# Designing an antibody Fv against an Acb2/Tad1 hairpin protein

Our target was an Acb2/Tad1 hairpin domain-containing protein from Caudoviricetes.

Target sequence: MAIKDIKGYQPHSDEKIELVNRIKEAENALGQIFKEIQKDLLNKSSCLEGKFQDDNYDVLDDLERVAQVRNAIQHLKEASMWGCRAVFRPTESY

Starting Fv, with heavy (HC) and light (LC) chains each numbered sequentially: VH: QVQLQESGPGLVAPSQSLSITCTVSGFSLTGDLINWVRQPPGKGLEWLGMIIKEDEAVYNSALKSRLSISKDNSKSQVFLKMNSLHTDDTARYYCARLRKLTMAYWGQGTTLTVSS VL: DIVLTQSPASLSASVGETVTITCRASGNEPILLAWYQQKQGKSPQLLVYSTDDLYDGVPSRFSGSGSGTQYSLKINSLQPEDFGSYYCQHISSSQATFGGGTKLEIK

Here is the predicted structure of the unmutated complex.
Amino acid sequence: MAIKDIKGYQPHSDEKIELVNRIKEAENALGQIFKEIQKDLLNKSSCLEGKFQDDNYDVLDDLERVAQVRNAIQHLKEASMWGCRAVFRPTESY
Amino acid sequence: QVQLQESGPGLVAPSQSLSITCTVSGFSLTGDLINWVRQPPGKGLEWLGMIIKEDEAVYNSALKSRLSISKDNSKSQVFLKMNSLHTDDTARYYCARLRKLTMAYWGQGTTLTVSS
Amino acid sequence: DIVLTQSPASLSASVGETVTITCRASGNEPILLAWYQQKQGKSPQLLVYSTDDLYDGVPSRFSGSGSGTQYSLKINSLQPEDFGSYYCQHISSSQATFGGGTKLEIK
């Protein structure tokens, strides 16, 4: 399938491609940090072993923190999507 | 090894109360959340509640007025009480341990029949 | 409270096929979603936690995905032992709601 057969296609300059690549690189880097936070909350053993010897461990708080980081990941994906869309300026027919 | 075992009365009359005990072994109840889940015959899973502390729990909002969940950490036991039983409360009752913030360990369940 | 709507309610498939079961969440927030398998007469068993993480010992032919309000469990190359019921679940500090279930039957 040729690129020009895709609805809404417009030619992309090397400058637009490079900018979108920077957006995706930044998204991936920050997304990995958020995934690490989520993993730590899910596993608990690292928190219990290193920081909370005398515990008031609060699983309900950890559930809220997981909800927060999942919102962060979702909003990061949306921000990247809108940023890329602003760069490429796709044509809309509806 | 991690084990959960439910025990209860089996058969109860309508309008009576239910008391089911979940006995756990292989882990400490302190710091873990135990959940109660039921399943009517041929139907899906319904969450009932989650014990937080010895006298504090979170409940399914539709059943909250009839439910009481408590635990005794020293006996490794969690208790489910339900008042004003109806025949619709006939189900298999499970307790489940929360790990990785999900229900990774389940008991075998105990059947409650509510019938006159 | 979040309501989880599973579809289809029942599904017939042959060994070797690939199937997808979906779970739609009410509301607009991303959720912490798990998938369980329940074989007839047995307790539920955890398959997937945190949307897309396989629990220990779960075969790699299972995969979870999703974001926002739309979540899926995919089973590649269906095996005889995969027939049974599947449930999605949302867990939060205030609730642990299950979807209505999907019964997967051999065709």

Every structure and binding effect here was computed rather than measured, so however believable they seem, they remain predictions.

## Round 1: HC 33

Let's begin with HC leucine 33 to glutamate, in CDR-H1, which made the modelled interaction much stronger. Leucine had rested against the target's Val59. Glutamate kept that contact and added a salt bridge to target Lys44, so it probably helped by offering both a carbon stem and a charged tip. Elsewhere, HC Ile52 and Val58 gained packing on target Val59 and Leu60, respectively, and the LC Gly68 backbone hydrogen-bonded to target Gln74. This became our template, the design to beat.

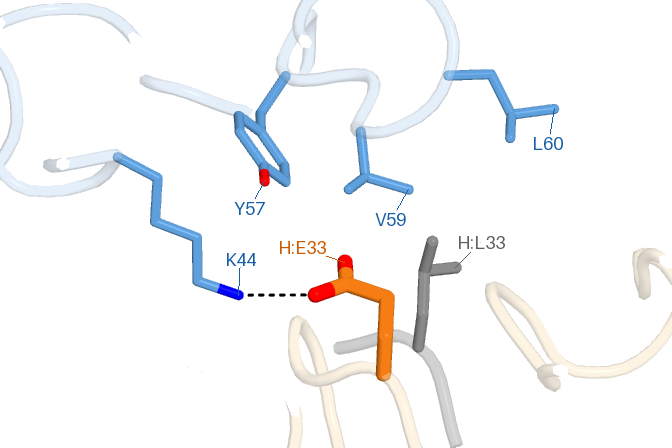
HC leucine 33 to glutamate near target Lys44, Tyr57, Val59 and Leu60, with the old side chain gray, the new one orange and the target blue. In every panel, a dashed line is a polar contact in that particular model; a bond that most other predictions lack is treated as absent in the text.

## Round 2: HC 101

With HC leucine 101 to asparagine, predicted affinity decreased sharply. This CDR-H3 leucine had nestled against target Leu42, Leu63 and Val66, and without it the model could not place the antibody reliably. A polar amide presumably made a poor partner for that greasy patch.

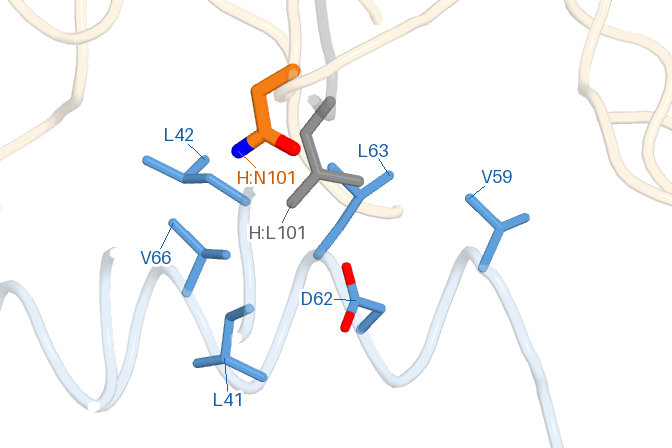
HC leucine 101 to asparagine among target Leu41, Leu42, Val59, Asp62, Leu63 and Val66.

## Round 3: HC 100 and LC 31

Pairing HC lysine 100 to methionine with LC isoleucine 31 to tyrosine was predicted to weaken binding. Lysine had hydrogen-bonded to target Asn43, whereas methionine, with no side-chain donor, only grazed Leu42, Ser45 and Ser46. LC position 31 kept its backbone bond to target Arg70, but LC Pro30 and Gly68 let go of Gln74. Either mutation could have been responsible.

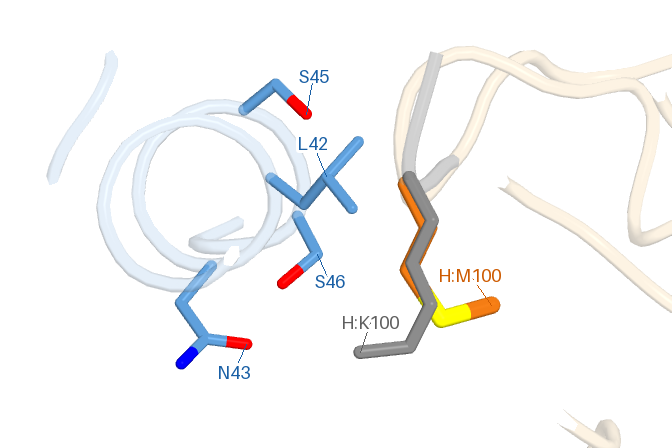
HC lysine 100 to methionine beside target Leu42, Asn43, Ser45 and Ser46.

## Round 4: HC 98, LC 49 and LC 93

Next came HC leucine 98 to glutamine, LC tyrosine 49 to tryptophan and LC serine 93 to glycine, and predicted binding was far weaker. The original residues had, respectively, brushed target Val59, leaned on Leu42 and packed against Leu60. The variant had no dependable pose, so this round alone couldn't tell us which change mattered.

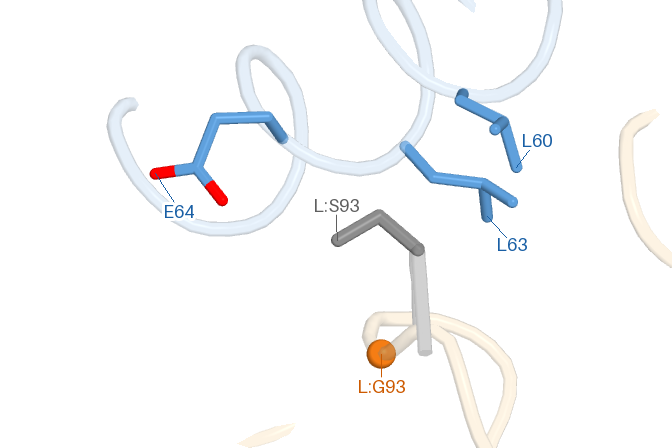
LC serine 93 to glycine, laid onto the earlier design's pose, near target Leu60, Leu63 and Glu64.

## Round 5: HC 53

HC lysine 53 to arginine left predicted affinity essentially unchanged. In CDR-H2, lysine had found no consistent partner, and arginine merely skimmed target Tyr57 and Asp58, apparently too lightly to matter. We kept the round 1 template.

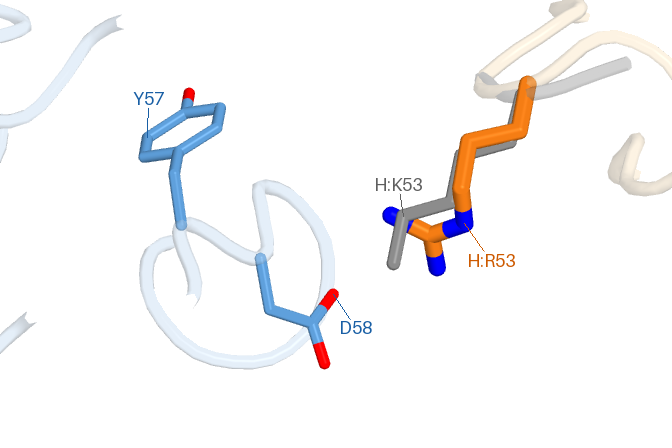
HC lysine 53 to arginine near target Tyr57 and Asp58.

## Round 6: LC 49

On its own, LC tyrosine 49 to tryptophan made the modelled interaction much weaker. Both rings packed on target Leu42 from this framework position, but look at what happened around them: HC Lys100 lost its hydrogen bond to target Asn43, and LC Asp52 lost its salt bridge to target Lys35. The larger ring may have disturbed the fit, which could also account for round 4.

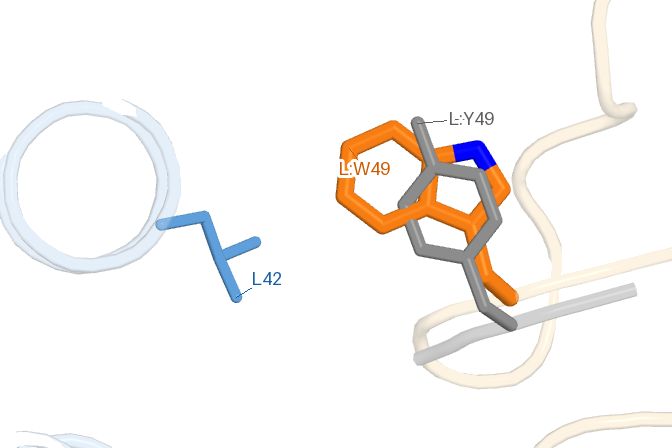
LC tyrosine 49 to tryptophan against target Leu42.

## Round 7: HC 53, 54 and 99

Together, HC lysine 53 to arginine, glutamate 54 to threonine and arginine 99 to lysine were predicted to strengthen binding. HC Arg53 now packed on target Tyr57, while position 54 had no lasting contact before or after. HC Arg99 had sat near the like-charged target Lys44; lysine instead formed a salt bridge with target Glu49. HC Arg97 joined in, although HC Asp32 also came near that acid. Better charge pairing was a plausible explanation, but we couldn't credit any single mutation. All three entered the template.

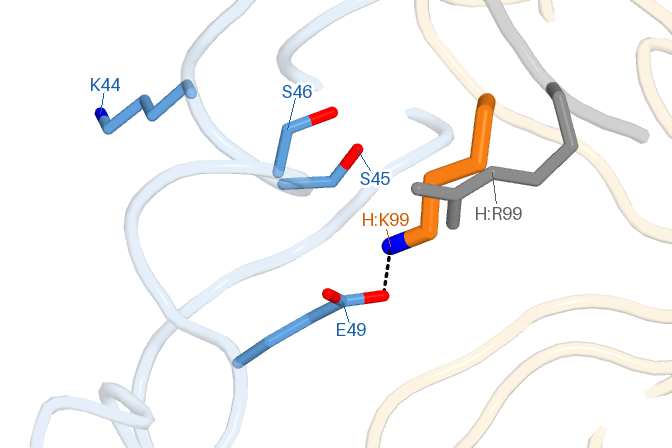
HC arginine 99 to lysine near target Lys44, Ser45, Ser46 and Glu49.

## Round 8: LC 29, 32 and 50

LC glutamate 29 to tyrosine, leucine 32 to tryptophan and serine 50 to leucine made the antibody far less likely to bind, by the model. LC Glu29 had only brushed target Asn71, but Leu32 had packed on target Leu42, Val66 and Arg70, and Ser50 had touched target Leu42 while hydrogen-bonding to Gln38. No trustworthy pose emerged. Added bulk, the missing hydroxyl or both might have been the trouble.

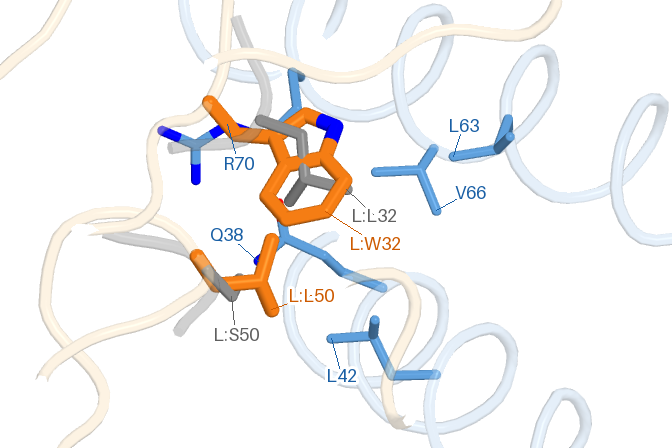
LC leucine 32 to tryptophan and serine 50 to leucine near target Gln38, Leu42, Leu63, Val66 and Arg70.

## Round 9: HC 101 and LC 50

When we combined HC leucine 101 to glycine with LC serine 50 to threonine, predicted affinity decreased steeply. The model could not settle on a pose. Glycine left no side chain to cover target Leu42, Leu63 and Val66, echoing round 2, though threonine's extra methyl near target Gln38 and Leu42 may also have contributed.

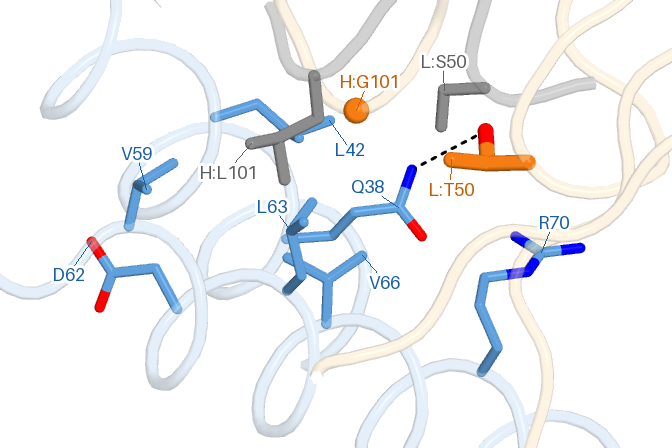
HC leucine 101 to glycine and LC serine 50 to threonine near target Gln38, Leu42, Val59, Asp62, Leu63, Val66 and Arg70.

## Round 10: HC 30 and LC 32

After HC threonine 30 to aspartate and LC leucine 32 to glutamate, predicted binding was about the same. LC Glu32 traded packing on target Leu42 and Val66 for a salt bridge with Arg70, and HC Leu101 reached target Asp62. Meanwhile, HC position 30 lost its backbone bond to target Gln53, HC Lys99 left Glu49, and LC Ser50 and Thr51 lost their hydrogen bonds to Gln38 and Arg70. Gains and losses seemed to cancel, and the template stayed.

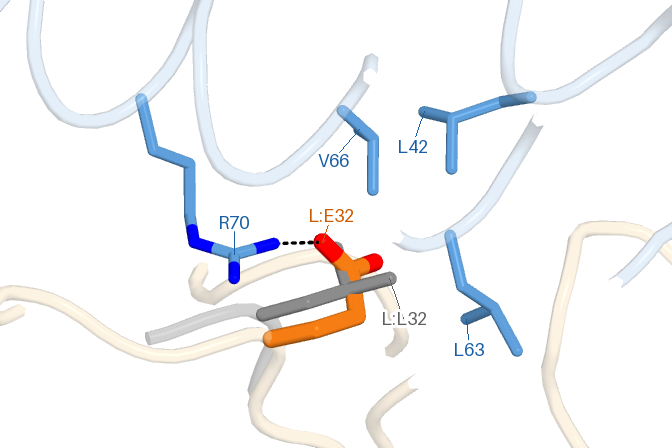
LC leucine 32 to glutamate near target Leu42, Leu63, Val66 and Arg70.

## Round 11: HC 31, HC 100 and LC 91

HC glycine 31 to phenylalanine, HC lysine 100 to histidine and LC isoleucine 91 to leucine made little difference to the modelled interaction. Where glycine had scarcely reached target Gln53, phenylalanine lay against Gln53, Asp54 and Asp55, and HC Thr30 and Arg53 also gained contacts along that stretch. Histidine preserved the bond to target Asn43, and leucine the packing on Leu63. HC Leu101, however, slipped off target Val66, perhaps offsetting the gains. None was carried forward.

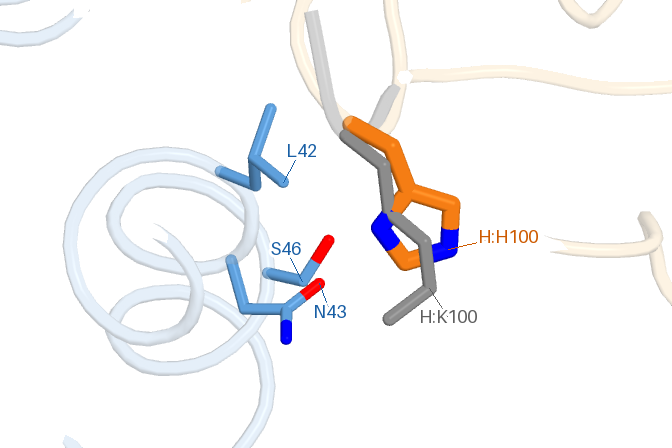
HC lysine 100 to histidine beside target Leu42, Asn43 and Ser46.

## Round 12: HC 56 and 98

Predicted binding was much weaker with HC glutamate 56 to serine and leucine 98 to asparagine. Position 56 had no regular partner either way, and position 98 lost only a glancing touch on target Val59. Yet the pose shifted. Despite new contacts with target Tyr57, Val66 and Arg70, HC Arg97 and Lys99 both parted from Glu49. Perhaps leucine had helped hold CDR-H3 in shape.

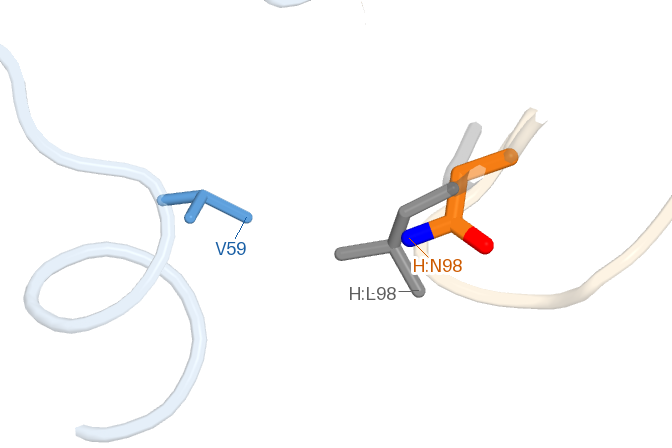
HC leucine 98 to asparagine near target Val59.

## Round 13: LC 29 and 30

In CDR-L1, LC glutamate 29 to leucine and proline 30 to leucine decreased predicted affinity. Position 29 lost its faint contact with target Asn71. At position 30, leucine kept proline's packing on target Asn71 and Gln74 but not Arg70. LC Gly68 also lost target Gln74, and HC Leu101 lost Val66. Proline's rigidity may have been steadying the loop.

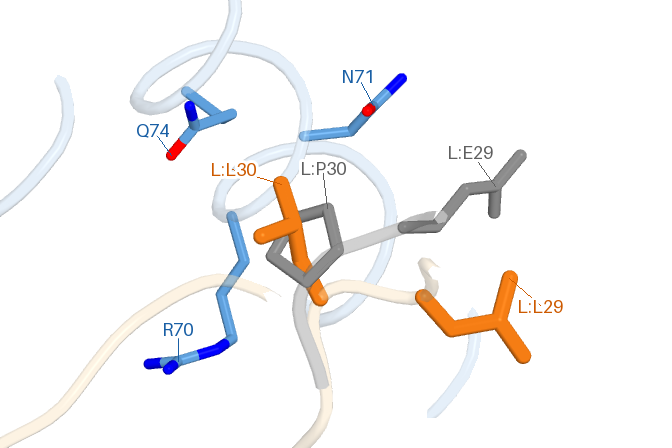
LC proline 30 to leucine and glutamate 29 to leucine near target Arg70, Asn71 and Gln74.

## Round 14: HC 52

HC isoleucine 52 to proline left the antibody less likely to bind, by the model. Isoleucine had spanned target Val59 and Leu60, while proline reached only Val59. The salt bridges from HC Arg97 and Lys99 to target Glu49 disappeared too, suggesting that the compact ring altered how the heavy chain sat.

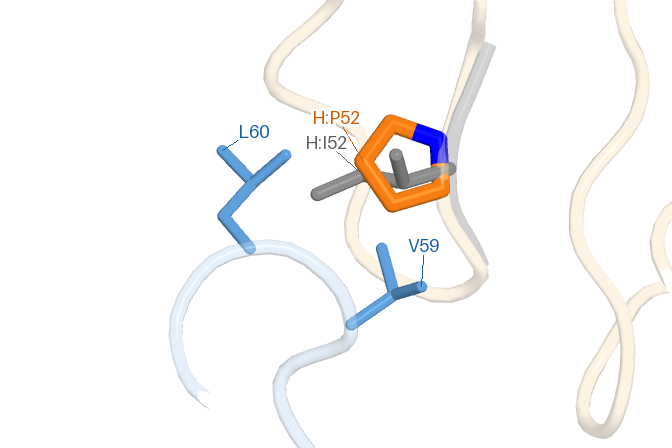
HC isoleucine 52 to proline beside target Val59 and Leu60.

## Round 15: HC 31 and LC 31

With HC glycine 31 to phenylalanine and LC isoleucine 31 to proline, the modelled interaction got stronger. Phenylalanine turned a marginal touch on target Gln53 into real packing. Proline kept the backbone bond to target Arg70 and may have stiffened CDR-L1. Remember that HC Phe31 had brought no net gain with different partners in round 11, so the credit stayed with the pair. Both joined the template.

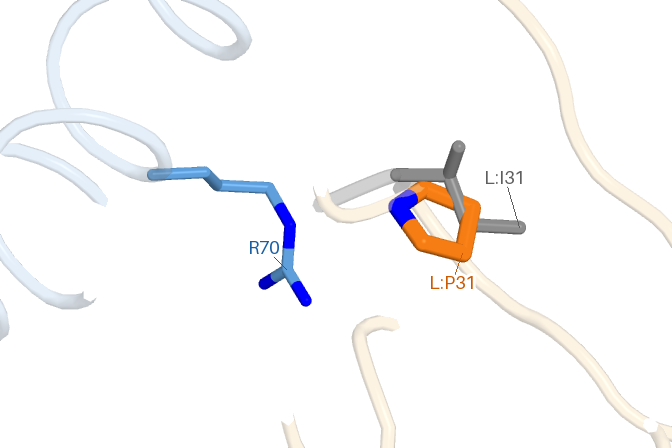
LC isoleucine 31 to proline beside target Arg70.

## Round 16: LC 49

LC tyrosine 49 to arginine was predicted to weaken binding. Tyrosine had packed on target Leu42, but arginine only grazed Leu42 and Asn43. HC Lys100 lost target Asn43, HC Leu101 lost Val66, and LC Ser50 lost its bond to Gln38. Taken with round 6, this suggested that tyrosine's particular shape supported the neighboring contacts.

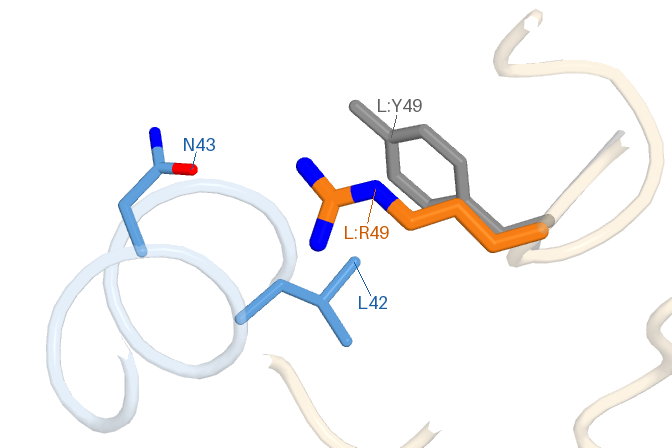
LC tyrosine 49 to arginine near target Leu42 and Asn43.

## What the predictions favored

The best design came from round 15: VH: QVQLQESGPGLVAPSQSLSITCTVSGFSLTFDEINWVRQPPGKGLEWLGMIIRTDEAVYNSALKSRLSISKDNSKSQVFLKMNSLHTDDTARYYCARLKKLTMAYWGQGTTLTVSS VL: DIVLTQSPASLSASVGETVTITCRASGNEPPLLAWYQQKQGKSPQLLVYSTDDLYDGVPSRFSGSGSGTQYSLKINSLQPEDFGSYYCQHISSSQATFGGGTKLEIK

It carried HC Phe31, Glu33, Arg53, Thr54 and Lys99, plus LC Pro31. Its predicted binding was far stronger than at the start, with moderate confidence in the interface.

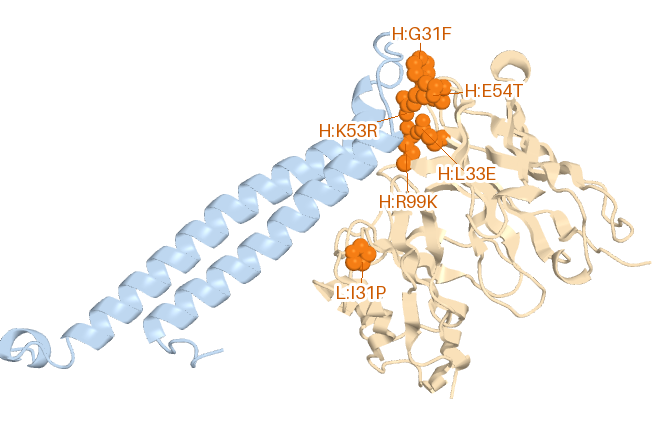
The final complex, with the target pale blue, the binder pale orange and side chains that differ from the start as orange spheres.

So what did this target want? The predictions favored hydrophobic cover for its helical face: HC Leu101 on Leu42, Leu63 and Val66, LC Tyr49 on Leu42, and HC Ile52 on Val59 and Leu60. LC Leu32 added packing, though glutamate there was tolerated in combination.

Around that core, they favored HC Arg97 and Lys99 facing target Glu49, a hydrogen-bonding residue at HC 100 for Asn43, and a small serine at LC 50 for Gln38. Glutamate at HC 33 gave the clearest single gain, although its bridge to target Lys44 was absent from the final model. Prolines at LC 30 and 31 suited target Arg70, and HC Phe31 and Arg53 covered target Gln53 and Tyr57.

The model argued against asparagine at HC 101, proline at HC 52, and tryptophan or arginine at LC 49. More tentatively, since these came only in combinations, it discouraged glycine at HC 101, polar replacements for HC Leu98, and extra bulk at LC 32 and 50.